# Substitutions in a minibinder against a transglutaminase-like domain-containing protein

Target, a transglutaminase-like domain-containing protein: MQIYINSLFQRFTYTRDVKHPIDNWKYPKKGFDRVFGDCEDFSLQLLYDLAGQSNWRFWWYLISFQAVIWHVTSYNGNGHAVLWFRGKWADNMERTWYTTDKMRHTRRFPYLFPLVALKLIMARIVHGKS

Starting minibinder: QLAIIIVYIIQYRTFMLLMDIVDEISEERRAAGEDDEEEDEELDELAYEIFQAVNTILYSLLFRYLRRSR

Backbone model:
Amino acid sequence: MQIYINSLFQRFTYTRDVKHPIDNWKYPKKGFDRVFGDCEDFSLQLLYDLAGQSNWRFWWYLISFQAVIWHVTSYNGNGHAVLWFRGKWADNMERTWYTTDKMRHTRRFPYLFPLVALKLIMARIVHGKS
Amino acid sequence: QLAIIIVYIIQYRTFMLLMDIVDEISEERRAAGEDDEEEDEELDELAYEIFQAVNTILYSLLFRYLRRSR
């Protein structure tokens, strides 16, 4: 598990485009090329890597409640997304998996799999030209 | 159909309930000065195992219902 988070941190570049007010949820990429995005993109790619970069296993983890992406308010007061996977937490702010007791964010709501699918579809429609 | 939606709603409510319970147990342990990393990991793992056991039961009941509704 730690190997996956280490690998992603090495190839992840945080990117936020303030000219685009609409959420840009990017579908996770196969391979180990550099990934550009923000906190939700980190969570999505981490889960995809944990699923062996398999589309079937990725969605199975979400549908079976083995993985849940959560919308949280960070301890800095900003909106943030974190990954819950089989009882453990990870995000792009902590370089390791952590326990529920050590979470410093305020959990707001989970992104259930229909909402994850909707976000990815809407982002592709809005940003598919670029 | 409707039974699948009901199962999913029950899974969601169970998930949210278990998260609340983990939060309560963790706070009680912290207040008692028993904040041990290994026990915190065991609590998270136990909650996940209980949740997956509940999900397995729900799927079994759903399949039995769908078979009998024939």
């Amino acid at each position: 598990m730690q190997i996956y988070i280490n690998s992603l941190f090495q190839r992840f570049t945080y990117t936020r485009d303030v000219k685009h007010p609409i959420d840009n949820w990017k579908y996770p990429k196969k391979g180990f090329d550099r990934v550009f995005g923000d906190c939700e993109d980190f969570s999505l790619q981490l889960l995809y890597d944990l699923a062996g970069q398999s589309n079937w296993r990725f969605w199975w983890y979400l549908i079976s409640f083995q993985a849940v992406i959560w919308h949280v308010t960070s301890y800095n007061g900003n909106g943030h997304a974190v990954l819950w996977f089989r009882g453990k937490w990870a995000d792009n702010m902590e370089r390791t998996w952590y326990t529920t007791d050590k979470m410093r964010h305020t959990r707001r709501f989970p992104y259930l799999f229909p909402l994850v699918a909707l976000k990815l579809i809407m982002a592709r429609i809005v940003h598919g030209k670029s | 159909q409707l039974a699948i939606i009901i199962v999913y709603i029950i899974q969601y409510r169970t998930f949210m309930l278990l998260m609340d319970i983990v939060d309560e147990i963790s706070e009680e342990r912290r207040a008692a000065g028993e904040d041990d990393e290994e026990e915190d990991e065991e609590l998270d793992e136990l909650a996940y195992e209980i949740f997956q056991a509940v999900n397995t039961i729900l799927y079994s009941l759903l399949f039995r219902y769908l078979r009998r509704s024939r």

Every structure and binding effect described here was predicted by computation, not measured.

## Candidate 1: S26H+F51Q

In the starting binder, S26 on helix 1 rested against target D101, and F51 on helix 2 against target F65. Replacing both improved predicted binding, and this candidate became the parent, the base for further substitutions.

H26 reached target T100 as well as D101, while Q51 still met F65. Binder Y48 also gained a hydrogen bond to target Q66. Histidine's longer reach may have helped, but neither substitution was tested alone.

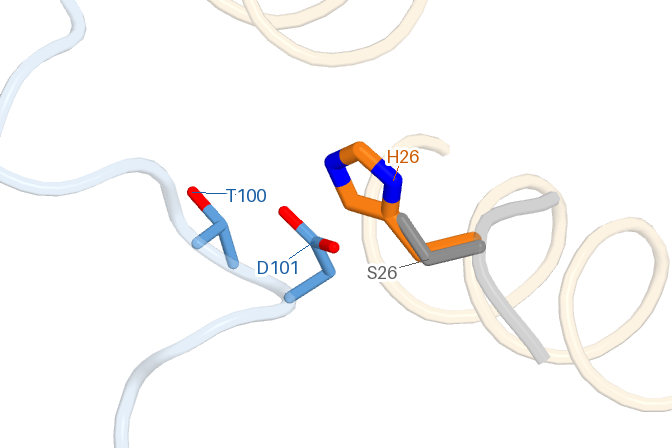
S26H beside target T100 and D101, with the old side chain gray, the new one orange and target residues blue. Only one of the repeated predictions is pictured each time, with dashes for its possible hydrogen bonds; the text counts only contacts that most of the models share.

## Candidate 2: Y8F+H26R+V54T

Binder Y8 lay against target F65, L112 and F113, H26 touched target T100 and D101, and V54 had no stable partner. Computed binding fell sharply, so the parent stayed. No reliable bound arrangement emerged, leaving the cause unresolved.

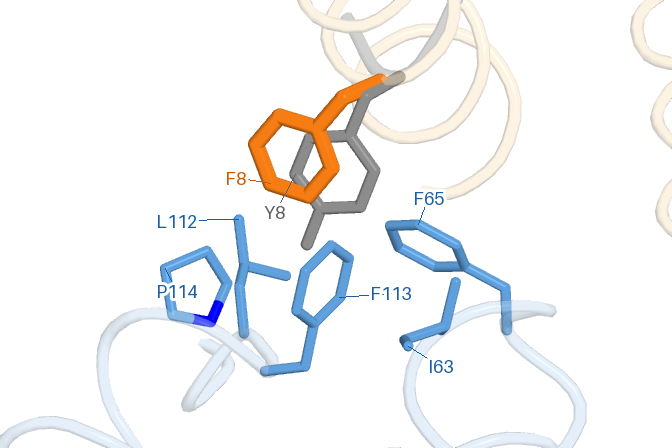
Y8F among target I63, F65, L112, F113 and P114.

## Candidate 3: D40A

D40, on binder helix 2, touched target T99 and D101, bringing two negative charges together. With alanine, computed binding went up, and the substitution was kept.

A40 retained the T99 contact, and binder D35 no longer sat near target D101 either. Relief of charge repulsion was the likely benefit.

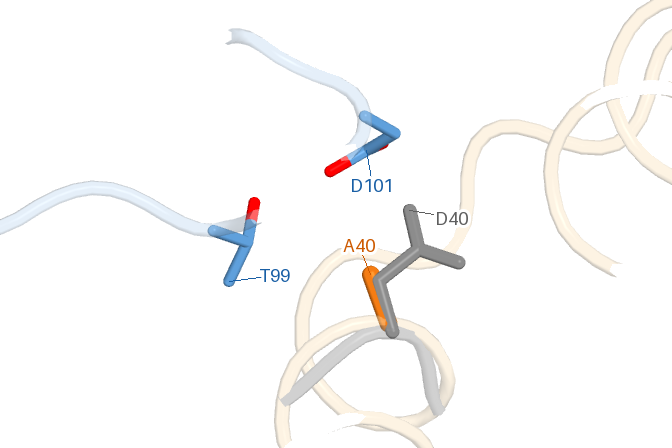
D40A next to target T99 and D101.

## Candidate 4: M19Y+E37Q+A40N

Binder M19 contacted target W84, E37 formed a salt bridge with target K102, and A40 touched target T99. Predicted binding was greatly reduced, and the candidate was dropped.

Y19, Q37 and N40 hydrogen-bonded to target W84, K102 and D101, respectively. Such bonds need not repay the cost of displacing water. Tyrosine's bulk, or the return of binder D35 toward target D101, may also have hurt.

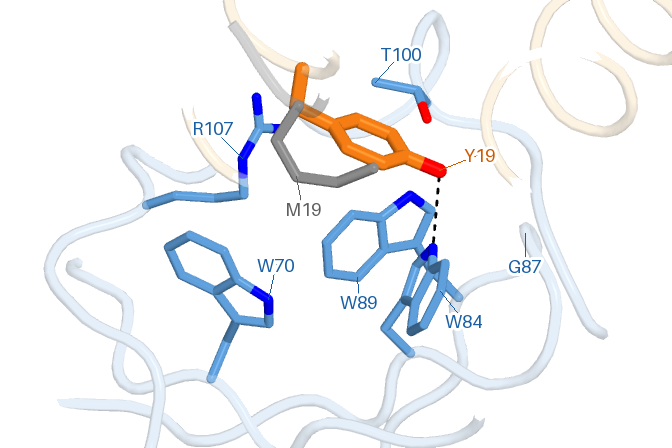
M19Y with nearby target residues, including W84, W89 and T100.

## Candidate 5: D44W+Y48S

On helix 2, D44 hydrogen-bonded to the backbone and side chain of target T100. Binder Y48 nestled against target Q66, W84 and R86, hydrogen-bonding to the last. Computed binding dropped steeply, and neither change was kept.

The complex could not be modelled with confidence, plausibly because tryptophan cannot accept aspartate's hydrogen bonds and serine cannot fill a ring's space.

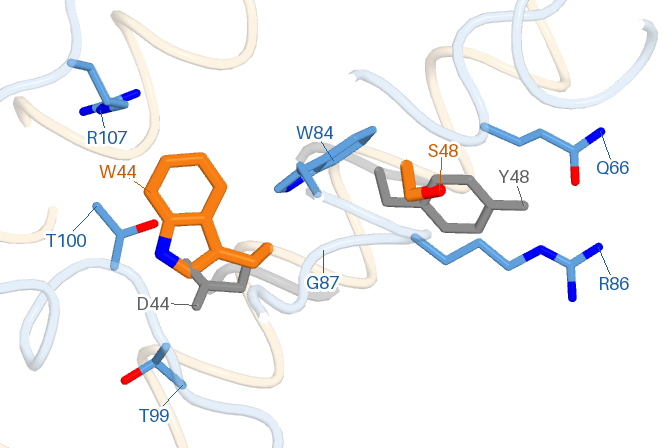
D44W+Y48S near target Q66, W84, R86 and T100.

## Candidate 6: M19S+E37P

These substitutions replaced the binder's partners for target W84 and K102. Predicted binding was essentially unchanged, so the parent was retained.

S19 hydrogen-bonded to target R107, while P37 made no lasting contact. Either the old contacts were dispensable or the new bond offset their loss.

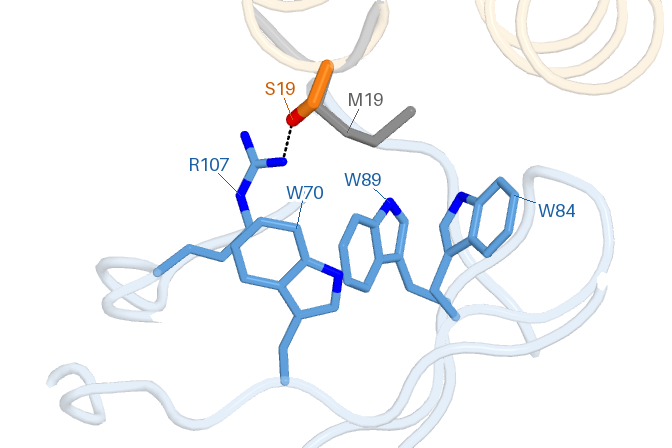
M19S amid target W70, W84, W89 and R107.

## Candidate 7: Q11I+H26N+Y48V

Binder Q11 leaned on target F65, H26 on target T100 and D101, and Y48 on the patch around target R86. A large reduction in predicted binding ruled this candidate out.

Its placement on the target was uncertain. Loss of the Y48 ring, shared with candidate 5, was a reasonable but unisolated suspect.

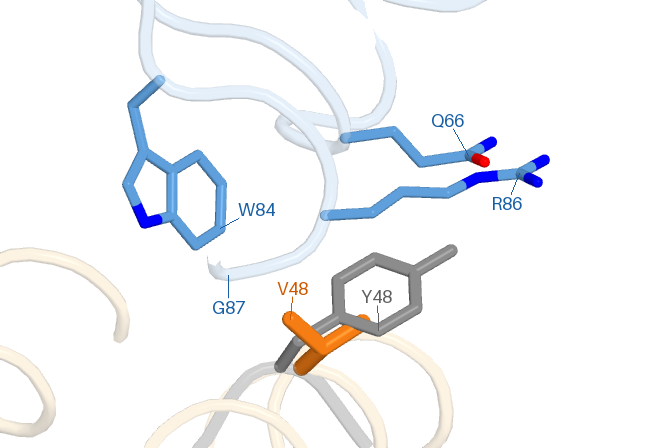
Y48V facing target Q66, W84, R86 and G87.

## Candidate 8: Y8F+Y48W

In the parent, Y8 touched target F65 and F113, and Y48 hydrogen-bonded to target R86. Computed binding went down, and both tyrosines stayed.

F8 added contacts with target L112 and P114, but W48 lost the R86 hydrogen bond and the contact with target W84. Position 48 may need tyrosine's particular shape and hydroxyl, although Y8F could have contributed.

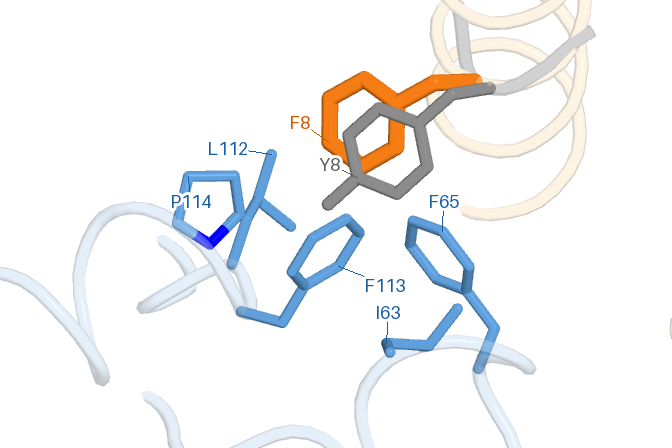
Y8F alongside target F65, L112, F113 and P114.

## Candidate 9: Q1N+F15Y

The binder's terminal Q1 had no regular partner, whereas F15 on helix 1 sat among target F65, V68, W70 and W84. Predicted binding improved, making this the new parent.

Y15 preserved those contacts and added a hydrogen bond to W70, while N1 remained free. Adding a polar bond without sacrificing ring packing probably explained the gain, though F15Y was not tested separately.

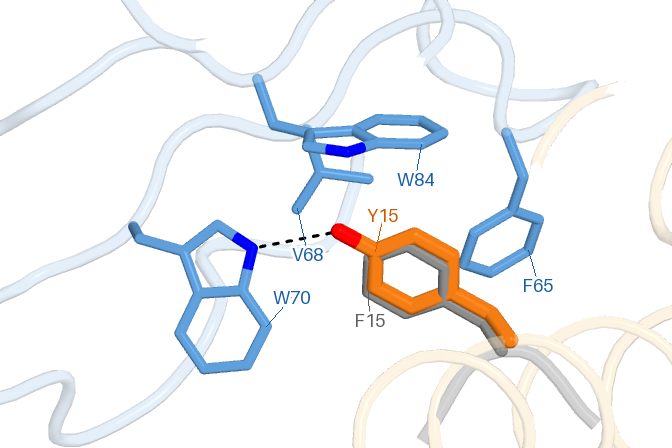
F15Y among target F65, V68, W70 and W84.

## Candidate 10: Q11G+E41M

Binder Q11 contacted target F65, while E41 touched target T99 and formed a salt bridge with target K88. The pair reduced predicted binding and was discarded.

G11 only grazed F65, and M41 scarcely reached T99. Binder E45 took over the K88 bridge, apparently without making up for the thinner packing. Glycine may also have loosened helix 1.

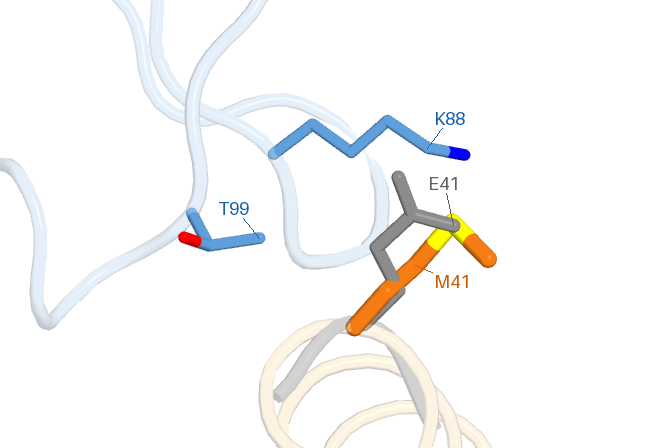
E41M beside target K88 and T99.

## Candidate 11: R29N+D44N

Binder R29 just brushed target D101, and D44 held target T100 through hydrogen bonds. Computed binding declined, leaving the parent in place.

N29 made no stable contact. N44 still bonded to T100 but no longer to its backbone, a plausible cause of the decline.

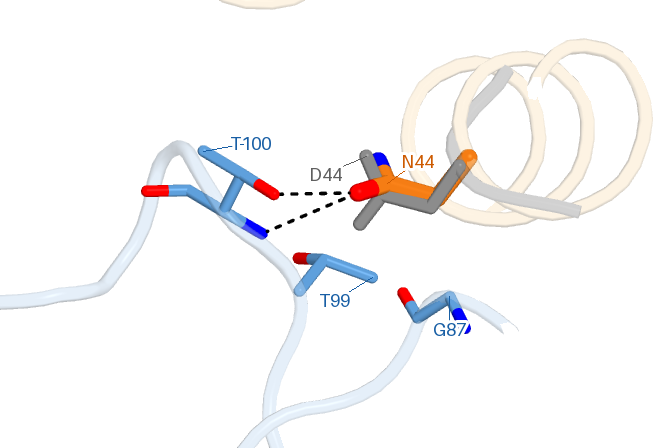
D44N near target G87, T99 and T100.

## Candidate 12: R64E

R64, late in binder helix 2, had no persistent target contact. Reversing its charge left predicted binding about the same, and the change was not adopted.

E64 was likewise unengaged. A salt bridge appeared between binder E45 and target K88, without evident benefit.

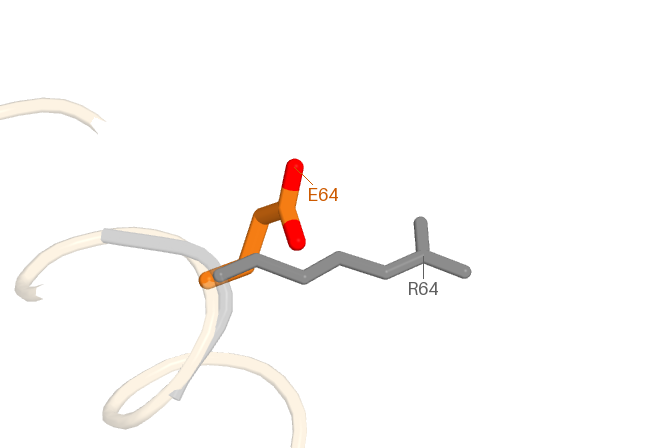
R64E, with no target residue close enough to draw.

## Candidate 13: Q11R

Binder Q11 lay against target F65. With arginine there, computed binding went far down, so glutamine stayed.

R11 still touched F65 and hydrogen-bonded to the backbone of target I63 and S64. Elsewhere, however, binder E41, Y48 and Q51 lost their respective interactions with target K88 (salt bridge), R86 (hydrogen bond) and F65 (packing). Accommodating the long, charged side chain may have shifted helix 2.

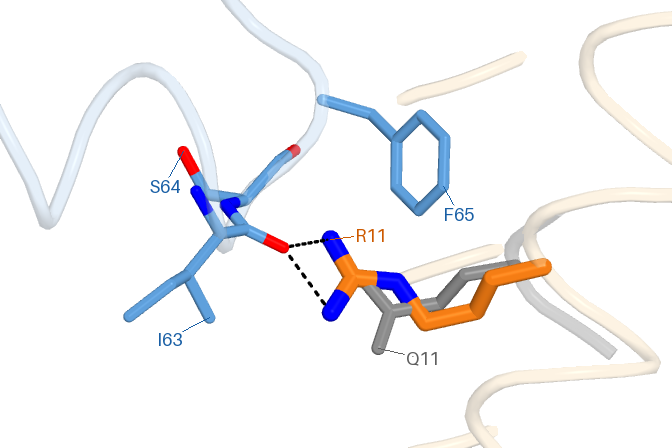
Q11R against target I63, S64 and F65.

## Candidate 14: R13K+E28R+R70Q

R13 and E28 on binder helix 1 and the terminal R70 all lacked consistent target contacts. Predicted binding improved, and all three substitutions were carried forward.

The new residues did not engage the target either, so the contacts did not explain the gain.

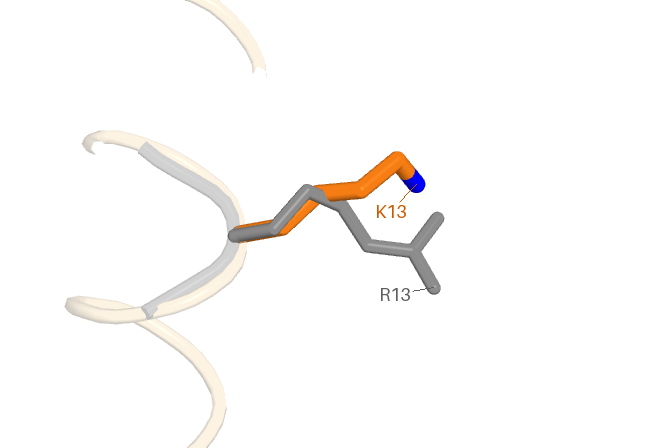
R13K, with no target residue within drawing range.

## Candidate 15: Y8E+E37K+Y48R

Binder Y8 met target F65 and F113, E37 paired with target K102, and Y48 contacted target Q66, W84 and R86. Computed binding was much reduced, and the parent stood.

No dependable complex was obtained. The substitutions would have put charge against aromatic rings and positive side chains near K102 and R86, any of which could have hurt.

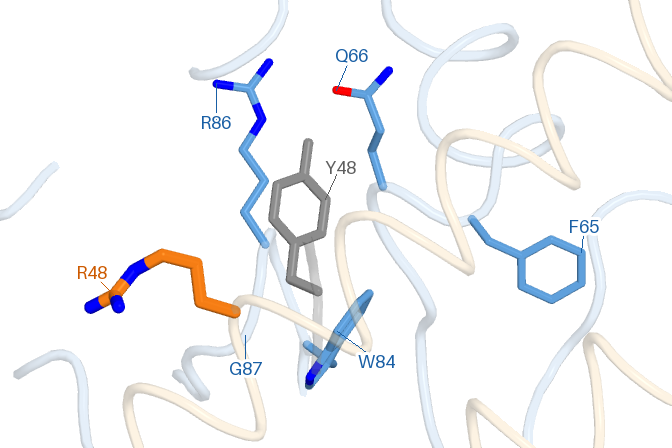
Y48R laid onto the parent's pose, near target Q66, W84 and R86.

## Candidate 16: E45V+Y59K

On binder helix 2, E45 skimmed target K88 and Y59 rested on target W60. Predicted binding fell heavily, and the pair was rejected.

The binder could not be placed reliably. Losing aromatic packing may have mattered, as may valine's poor fit to helical structure.

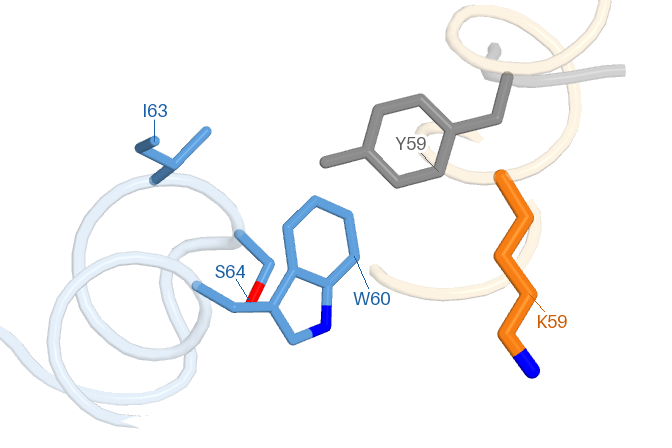
Y59K superimposed on the parent's pose, beside target W60, I63 and S64.

## Candidate 17: D44N

Binder D44 touched target G87 and hydrogen-bonded to target T100. Asparagine alone reduced predicted binding, so aspartate was retained.

N44 gained contact with target T99 but again lost the T100 backbone bond. Asparagine swaps a charged acceptor oxygen for a donor group, which probably suited this site less well.

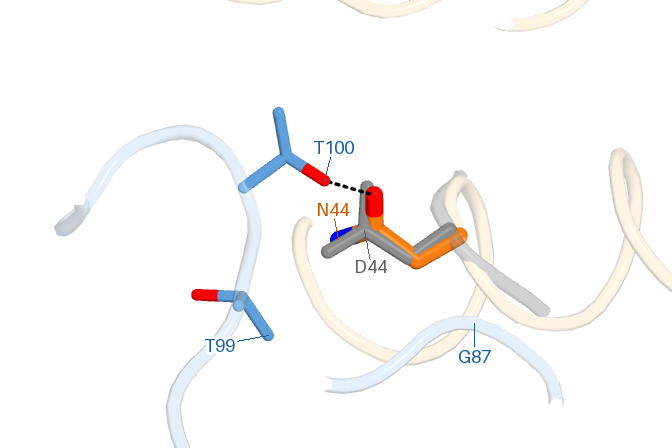
D44N with target G87, T99 and T100.

## The resulting design

Candidate 14 was the best overall, combining R13K+E28R+R70Q with the inherited Q1N+F15Y+S26H+D40A+F51Q. Its predicted binding was greatly improved over the start, and its interface was modelled with confidence.

Final sequence: NLAIIIVYIIQYKTYMLLMDIVDEIHERRRAAGEDDEEEAEELDELAYEIQQAVNTILYSLLFRYLRRSQ

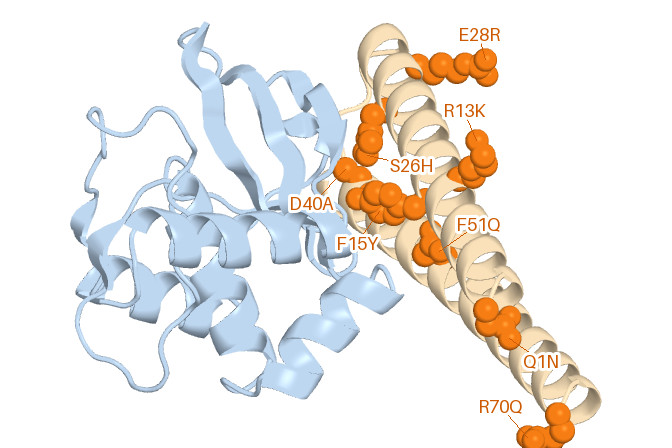
The final complex, with the target pale blue, the binder pale orange and side chains that differ from the start as orange spheres.

## What this target wants from a binder

On helix 1, the predictions favored aromatic and nonpolar side chains (Y8, Y12, Y15 and M16) covering the surface around target F65, W70 and W84, with Y15 also hydrogen-bonding to W70. At binder position 11, glutamine did far better than arginine.

On helix 2, they favored aspartate at 44 for target T100 and small, neutral alanine at 40 near target D101. Tyrosines at 48 and 59, facing target R86 and W60, also appeared preferred, though only from combined substitutions. Binder M19 and E37 tolerated one joint replacement, while the salt bridge from D23 to target R107 went untested.

The predictions argued against bringing negative charge near target D101, stripping rings from the interface, or adding hydrogen bonds at the expense of existing contacts.